Target: DDE Tnp4 domain-containing protein from Paramuricea clavata, possibly a single domain of it.

Target sequence: MANHWEMFPGAVAVIDGTRHAIQRPQTERQQDFYSGYCRYHNFSTQIIMDNNSNIVYIQSGFLGHNNDSGQFQLMPVIGTGQELHLPQGLYILADKGYPSVYPLVTPWRNAAGNLTRRLFNREHARVRTRVEHCIRRVKEYGAVSHLWRHERWMFPIVTELCSFLAQRHIHISRVI

Starting minibinder: SRERAERYIREIERMLDDMARMVRRMGGPGAGRVLRALEQGKPDFRRDQLNLPPEEQEQFFRDSRAEVARLARILAAASQ

Predicted structure:
Amino acid sequence: MANHWEMFPGAVAVIDGTRHAIQRPQTERQQDFYSGYCRYHNFSTQIIMDNNSNIVYIQSGFLGHNNDSGQFQLMPVIGTGQELHLPQGLYILADKGYPSVYPLVTPWRNAAGNLTRRLFNREHARVRTRVEHCIRRVKEYGAVSHLWRHERWMFPIVTELCSFLAQRHIHISRVI
Amino acid sequence: SRERAERYIREIERMLDDMARMVRRMGGPGAGRVLRALEQGKPDFRRDQLNLPPEEQEQFFRDSRAEVARLARILAAASQ
Repeated sequence: MANHWEMFPGAVAVIDGTRHAIQRPQTERQQDFYSGYCRYHNFSTQIIMDNNSNIVYIQSGFLGHNNDSGQFQLMPVIGTGQELHLPQGLYILADKGYPSVYPLVTPWRNAAGNLTRRLFNREHARVRTRVEHCIRRVKEYGAVSHLWRHERWMFPIVTELCSFLAQRHIHISRVI
Repeated sequence: SRERAERYIREIERMLDDMARMVRRMGGPGAGRVLRALEQGKPDFRRDQLNLPPEEQEQFFRDSRAEVARLARILAAASQ
């Protein structure tokens, strides 16, 4: 399969979030897990995936009330900038729900009347759509397709193991 | 039966302990966080397994075992 990131030559990955439905928490405030946008209790996972469908970073356990922007700011590897430093000229594509800050490149929020911005946004969405399909396929085959209860108990383990292996430069695609 | 669920729990805990041994051998950045997550997985699995209706317990265990086994295989490969 050809990698069609021509308009984004410095893009090394795409970040996307996914939500996992859970039963209402018994010992914690239920509101912390409730997403007004999704309208159910969940927690969230942030996934960074390259153009070969390899997961290069994953972090789970974000509370459902947090949006993608808030979750990104809590990511010690990339969001706070503490552990991940991309070489100059490299960046990560993210949708409009993420902050427009290094190392993320988001679509223009206002492209009306600007052909260049509309073309940029169209190509941005096209690249993300292809990677989003790969992320969705991983979710369907990996761990999450049908057993929501065991997904909850395993997410901290999956997150920490994936981060541990990614920090050691080990590809873990097809597990998740 | 409660006895069956306890067998499921012991098997998952054994598998998590096997993974923990591999992580300890590898060491390095993040190993401590993985070890803590593996230990927390034991009471978390017990809670979820015991709270299921009986007709769902076996399928939940089988799916959980398959996923833990998959993670263990990846970890074993990475440790070589």

Every structure and binding outcome here is a computed prediction, not a measurement.

## Mutant 1

Problem: Does D63E/S64F/I74R reduce the binder's predicted affinity for the target?

Solution: Yes, sharply, and no reliable pose emerges. All three positions lie in helix 3. Originally, D63 grazes the target's H150, S64 hydrogen-bonds to its W153, and I74 rests against its V175. Phenylalanine cannot make that bond, and arginine brings charge to a nonpolar contact, so either could contribute.

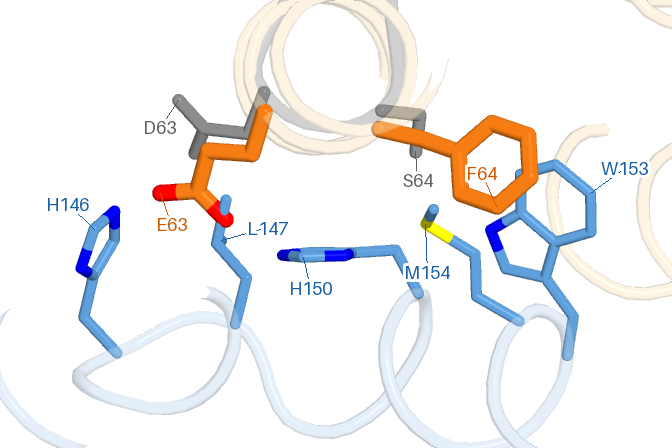
S64F and D63E near the target's H150 and W153, with old side chains gray, new ones orange and target residues blue. Each close-up shows one of several predicted models, with close polar atoms joined by dashes; some don't hold up in repeat predictions, and the text doesn't count them.

## Mutant 2

Problem: Would G27N/L75Y be expected to outcompete the starting design?

Solution: No, plausibly it would lose. In helix 3, Y75 leans on the target's L161, which leucine only brushed. However, the loop after helix 1 loses the backbone hydrogen bond from position 27 to the target's R168, perhaps because asparagine bends less freely than glycine.

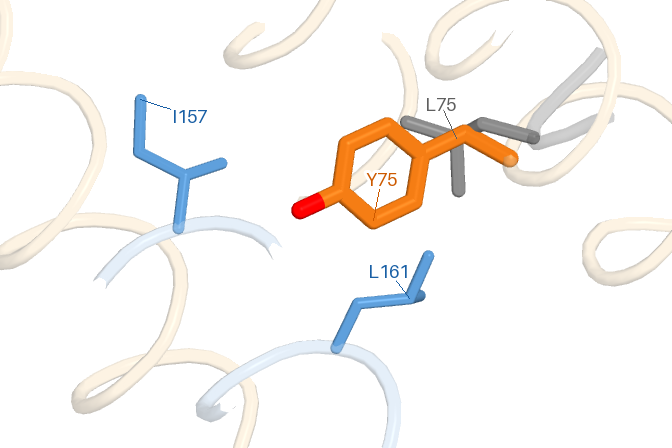
L75Y beside the target's I157 and L161.

## Mutant 3

Problem: What is the expected affinity change for L16I/G30K/F60I?

Solution: A large decrease, with no dependable pose. Beforehand, F60 in helix 3 sits against the target's W153, L16 in helix 1 skims W153 and I157, and loop residue G30 skims F164. Losing the aromatic ring or crowding the loop may be responsible.

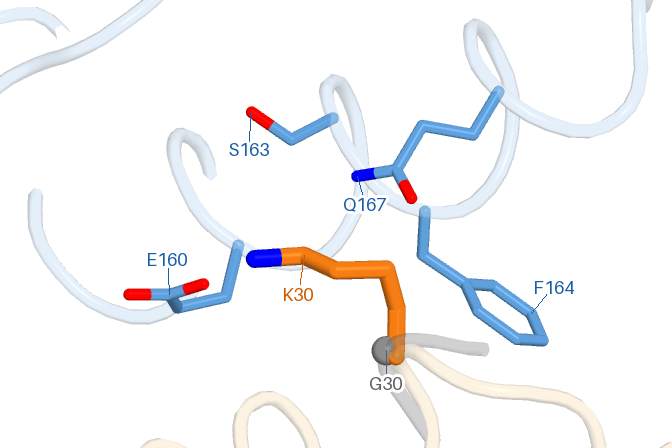
G30K near the target's E160, F164 and Q167.

## Mutant 4

Problem: Does R33N/D48R/A77E reduce predicted affinity?

Solution: No, it raises it, making this the best design so far. In helix 2, position 33 trades a salt bridge with the target's E160 for packing against its strand residues Y57 and I58. Position 48, formerly just grazing the target's W153, gains a salt bridge to its E151, an acid better matched by arginine than aspartate. Position 77 in helix 3 makes no steady contact either way. Elsewhere, the binder's V23 reaches the target's F164, while S64 loses its hydrogen bond. No substitution can claim the gain alone.

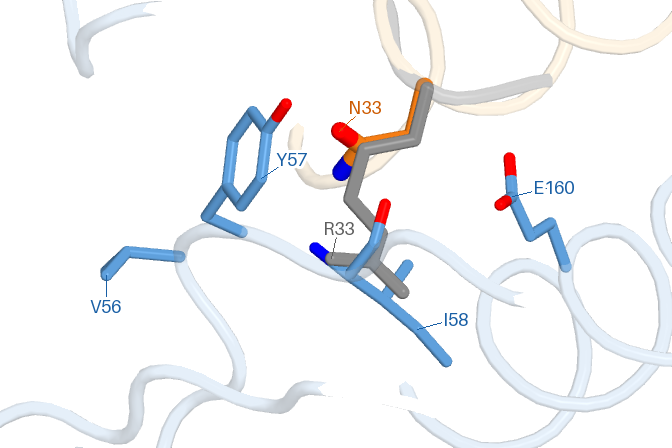
R33N beside the target's Y57, I58 and E160.

## Mutant 5

Problem: Would N33R/A69R/R70E be expected to outcompete mutant 4?

Solution: No, it would probably lose. R33 recovers the salt bridge to the target's E160 and bonds to its I58 backbone, but leaves Y57. In helix 3, position 69 stays out of contact, while R70E removes packing and a hydrogen bond with the target's V175. That loss may outweigh the bridge.

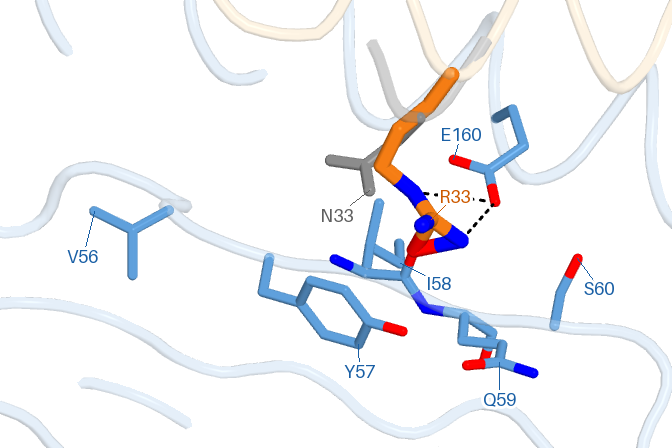
N33R near the target's I58 and E160.

## Mutant 6

Problem: What is the expected affinity change for R36H/F45L?

Solution: An increase, so both helix 2 substitutions join the best design so far. L45 keeps phenylalanine's contact with the target's W153, suggesting that a smaller nonpolar group suffices. The binder's positions 36 and 33 both let go of the target's Y57, while its E67 settles against the target's H150. These contacts do not readily explain the gain.

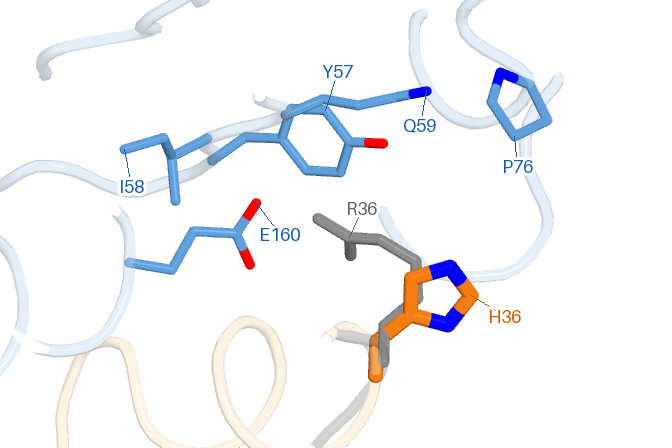
R36H near the target's Y57 and Q59.

## Mutant 7

Problem: Does L45Q/R48L/V68W reduce predicted affinity relative to mutant 6?

Solution: Yes, greatly, leaving no trustworthy pose. In helix 2, glutamine puts a polar group where L45 met the target's W153, and leucine cannot keep R48's salt bridge to its E151. In helix 3, V68 lightly touched the target's W153 and M154, where tryptophan may not fit.

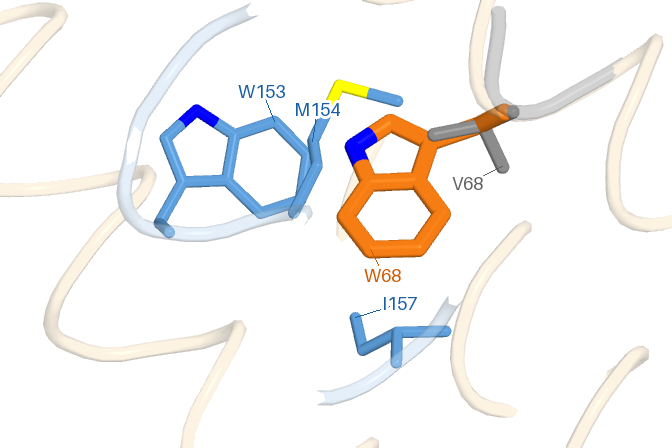
V68W beside the target's W153, M154 and I157.

## Mutant 8

Problem: Would R70H/L75F/A78E be expected to outcompete mutant 6?

Solution: Plausibly not; they look evenly matched, and mutant 6 stays. Along helix 3, F75 turns glancing contacts into packing against the target's L161, F164 and L165, and position 78 moves from the target's I170 to Y141 and L165. But H70 loses arginine's hydrogen bond to the target's V175 backbone. Gains and losses may cancel.

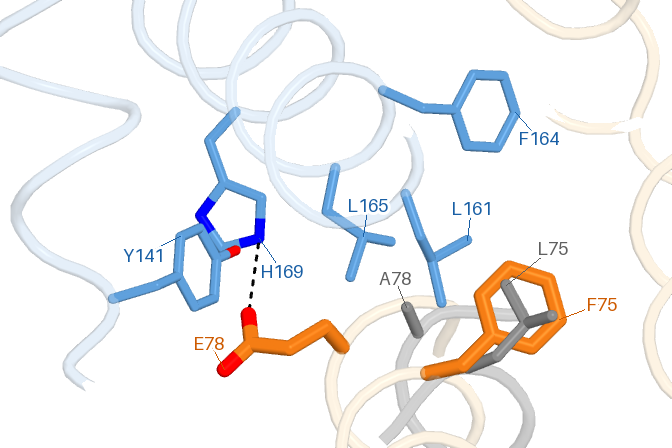
A78E and L75F near the target's Y141, L161, F164 and L165.

## Mutant 9

Problem: What is the expected affinity change for N33Y/V34N?

Solution: A steep decrease, without a credible pose. In mutant 6, these helix 2 neighbours meet the target closely, N33 at I58 and V34 at E160 and F164. Tyrosine may be too bulky, or asparagine too polar to lie against F164.

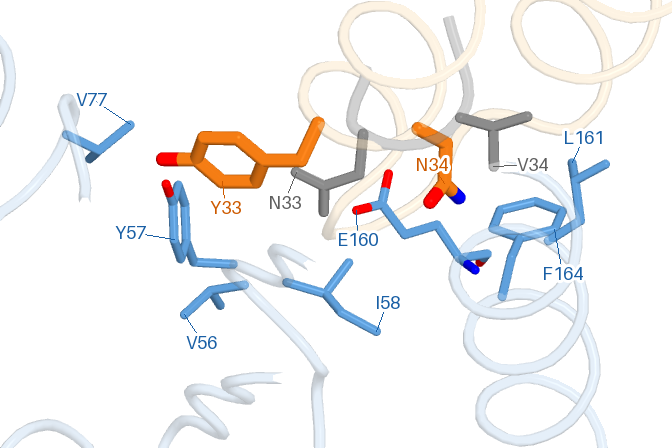
N33Y and V34N near the target's I58, E160 and F164.

## Mutant 10

Problem: Does V34H/A37P/L45F reduce predicted affinity?

Solution: Yes, severely, and the pose becomes uncertain. Helix 2 previously meets the target's E160 and F164 through V34, P156 and I157 through A37, and W153 through L45. F45 was tolerated earlier, so suspicion falls on the bulkier histidine and especially proline, which disrupts helical hydrogen bonding.

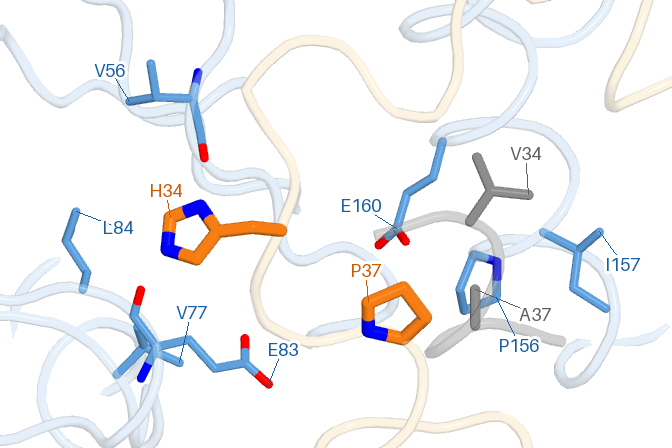
V34H and A37P near the target's P156, I157 and E160.

## Mutant 11

Problem: Would P29A/G41N/R48Y be expected to outcompete mutant 6?

Solution: No, it would likely lose by a wide margin. In helix 2, N41 reaches the target's I157 where glycine only brushed W153, and Y48 lies against W153 but forfeits the E151 salt bridge. Loop position 29 loses its backbone hydrogen bond to the target's R168. The new packing apparently cannot replace these polar links.

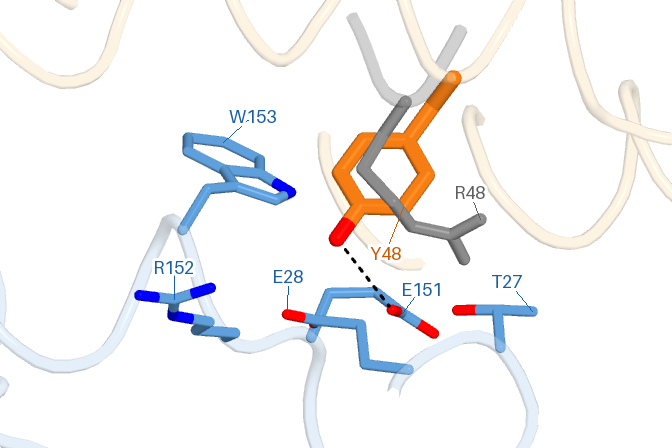
R48Y near the target's E151, R152 and W153.

## Mutant 12

Problem: What is the expected affinity change for G27Y/P29W/R48N?

Solution: A large decrease, with no convincing pose. Loop residues G27 and P29 both offered backbone hydrogen bonds to the target's R168, and large rings may distort that turn. In helix 2, N48 also lacks the charge to pair with the target's E151.

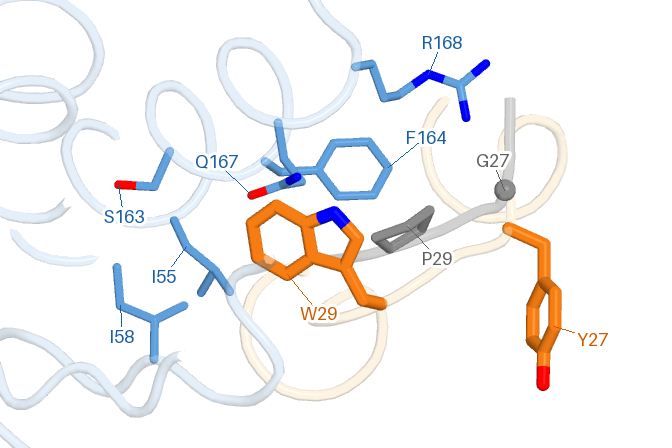
P29W and G27Y near the target's F164, Q167 and R168.

## Mutant 13

Problem: Does G27W/P29Q/G41L reduce predicted affinity?

Solution: Yes, drastically, again without a reliable pose. The binder keeps R48 this time, suggesting that the other positions matter too. Replacing glycine and proline may reshape the loop that held the target's R168, while leucine may crowd helix 2 where G41 grazed the target's W153.

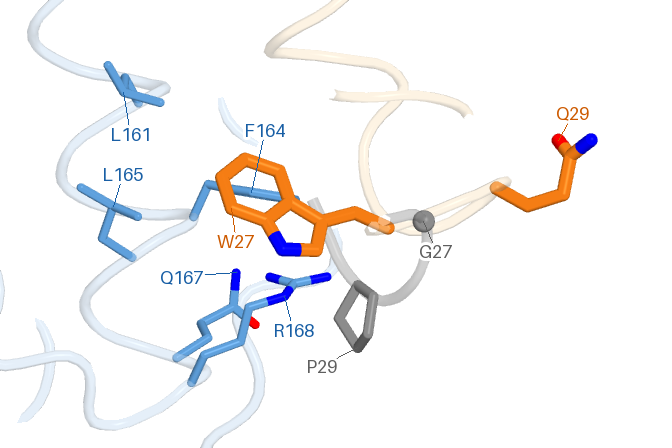
G27W and P29Q near the target's F164, L165 and R168.

## Mutant 14

Problem: Would I12M/V34R/I74M be expected to outcompete mutant 6?

Solution: Yes, plausibly it would, and it becomes the best design so far. In helix 2, R34 leaves the target's F164, lies along I157 and L161, and forms a salt bridge with E160. Arginine's long stem and charged tip suit this mixed surface. In helix 3, flexible M74 meets the target's nonpolar V158, L161 and C162, where isoleucine met I176. Position 12 in helix 1 loses its faint touch on the target's W153.

The pose shifts too: the binder's N33 bonds to the target's S60 backbone and P29 reaches its V56, while G27 releases its R168. Credit cannot be divided among the substitutions.

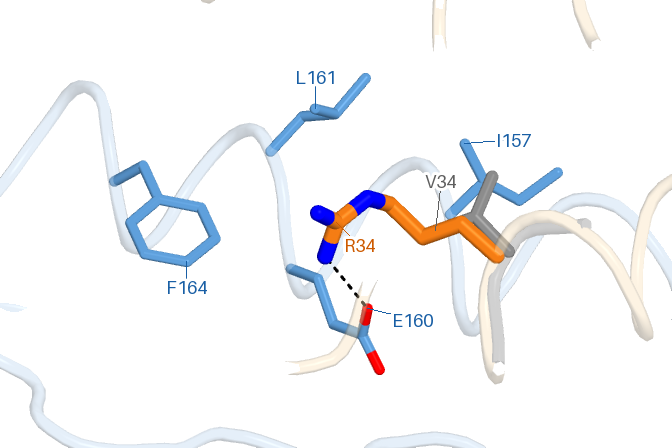
V34R beside the target's I157, E160, L161 and F164.

## Mutant 15

Problem: What is the expected affinity change for G30Y/R34V/A69R, relative to mutant 14?

Solution: A decrease. In the loop, Y30 spreads across the target's I55, Y57, I58, S163 and F164, far beyond glycine's light touch, while position 69 still contacts nothing steadily. V34 meets the target's L161 and F164 but cannot form the E160 salt bridge. The pose moves, separating the binder's L16, P29 and N33 from the target's W153, V56 and Q59, respectively. These losses may outweigh the added packing.

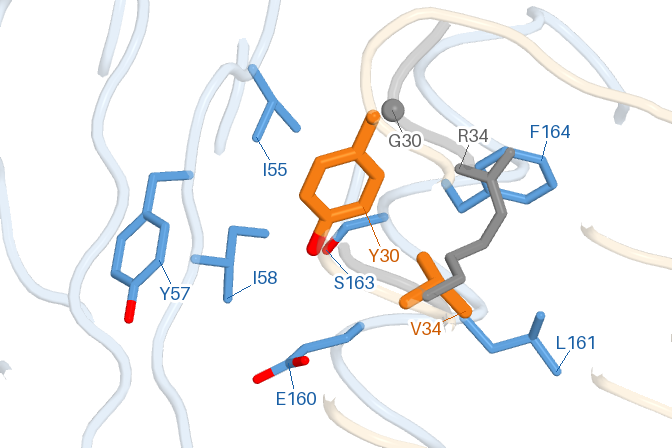
G30Y and R34V near the target's Y57, I58, L161 and F164.

## Mutant 16

Problem: Does G30Y/R34V/N51E reduce predicted affinity?

Solution: Yes, it reduces it, so mutant 14 stays. Y30 now also hydrogen-bonds to the target's E160 and I58 backbone. Position 51 in helix 2, previously out of contact, pairs with the target's R152 but nears its like-charged E28. The pose again shifts, and the E160 salt bridge and the packing on the target's W153, V56 and Q59 are lost as in mutant 15. This points to the shared G30Y/R34V pair, without separating the two.

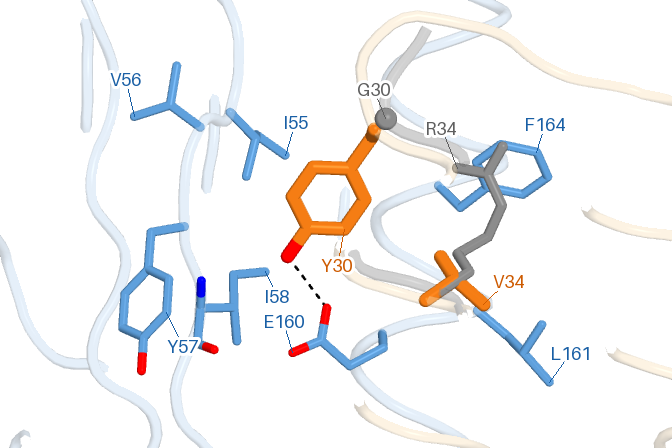
G30Y and R34V near the target's Y57, I58, E160 and F164.

## What the target wants

Mutant 14 is the best overall, with a confidently modelled interface and far better predicted binding than the start. It carries I12M/R33N/V34R/R36H/F45L/D48R/I74M/A77E.

Final sequence: SRERAERYIREMERMLDDMARMVRRMGGPGAGNRLHALEQGKPDLRRRQLNLPPEEQEQFFRDSRAEVARLARMLAEASQ

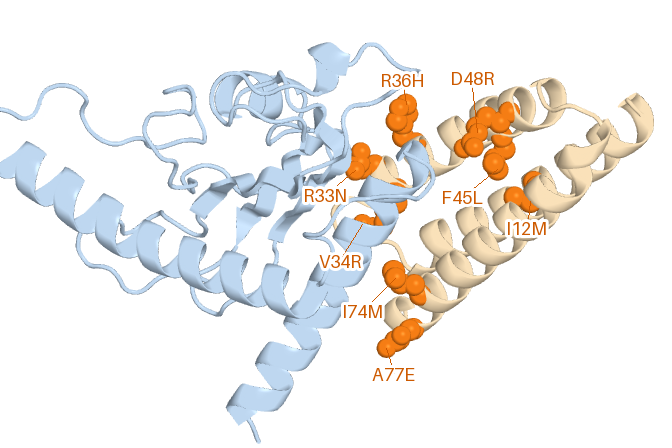
The final complex, with the target pale blue, the binder pale orange and side chains that differ from the start as orange spheres.

The predictions favor nonpolar cover for the target's helical face. Binder residues L16, L45, V68 and L71 surround W153; A37 and L38 meet I157; and M74 and L75 meet L161. Around this core, they favor arginine at binder positions 34 and 48, pairing with the target's E160 and E151, and a compact polar residue such as N33 beside the strand at Q59 and S60.

They disfavor replacing R48, putting proline inside helix 2, and loading the binder's loop at 27, 29 and 30 with large side chains. Because these substitutions all come in groups, each preference is an inference, and extra contacts alone do not ensure better predicted binding.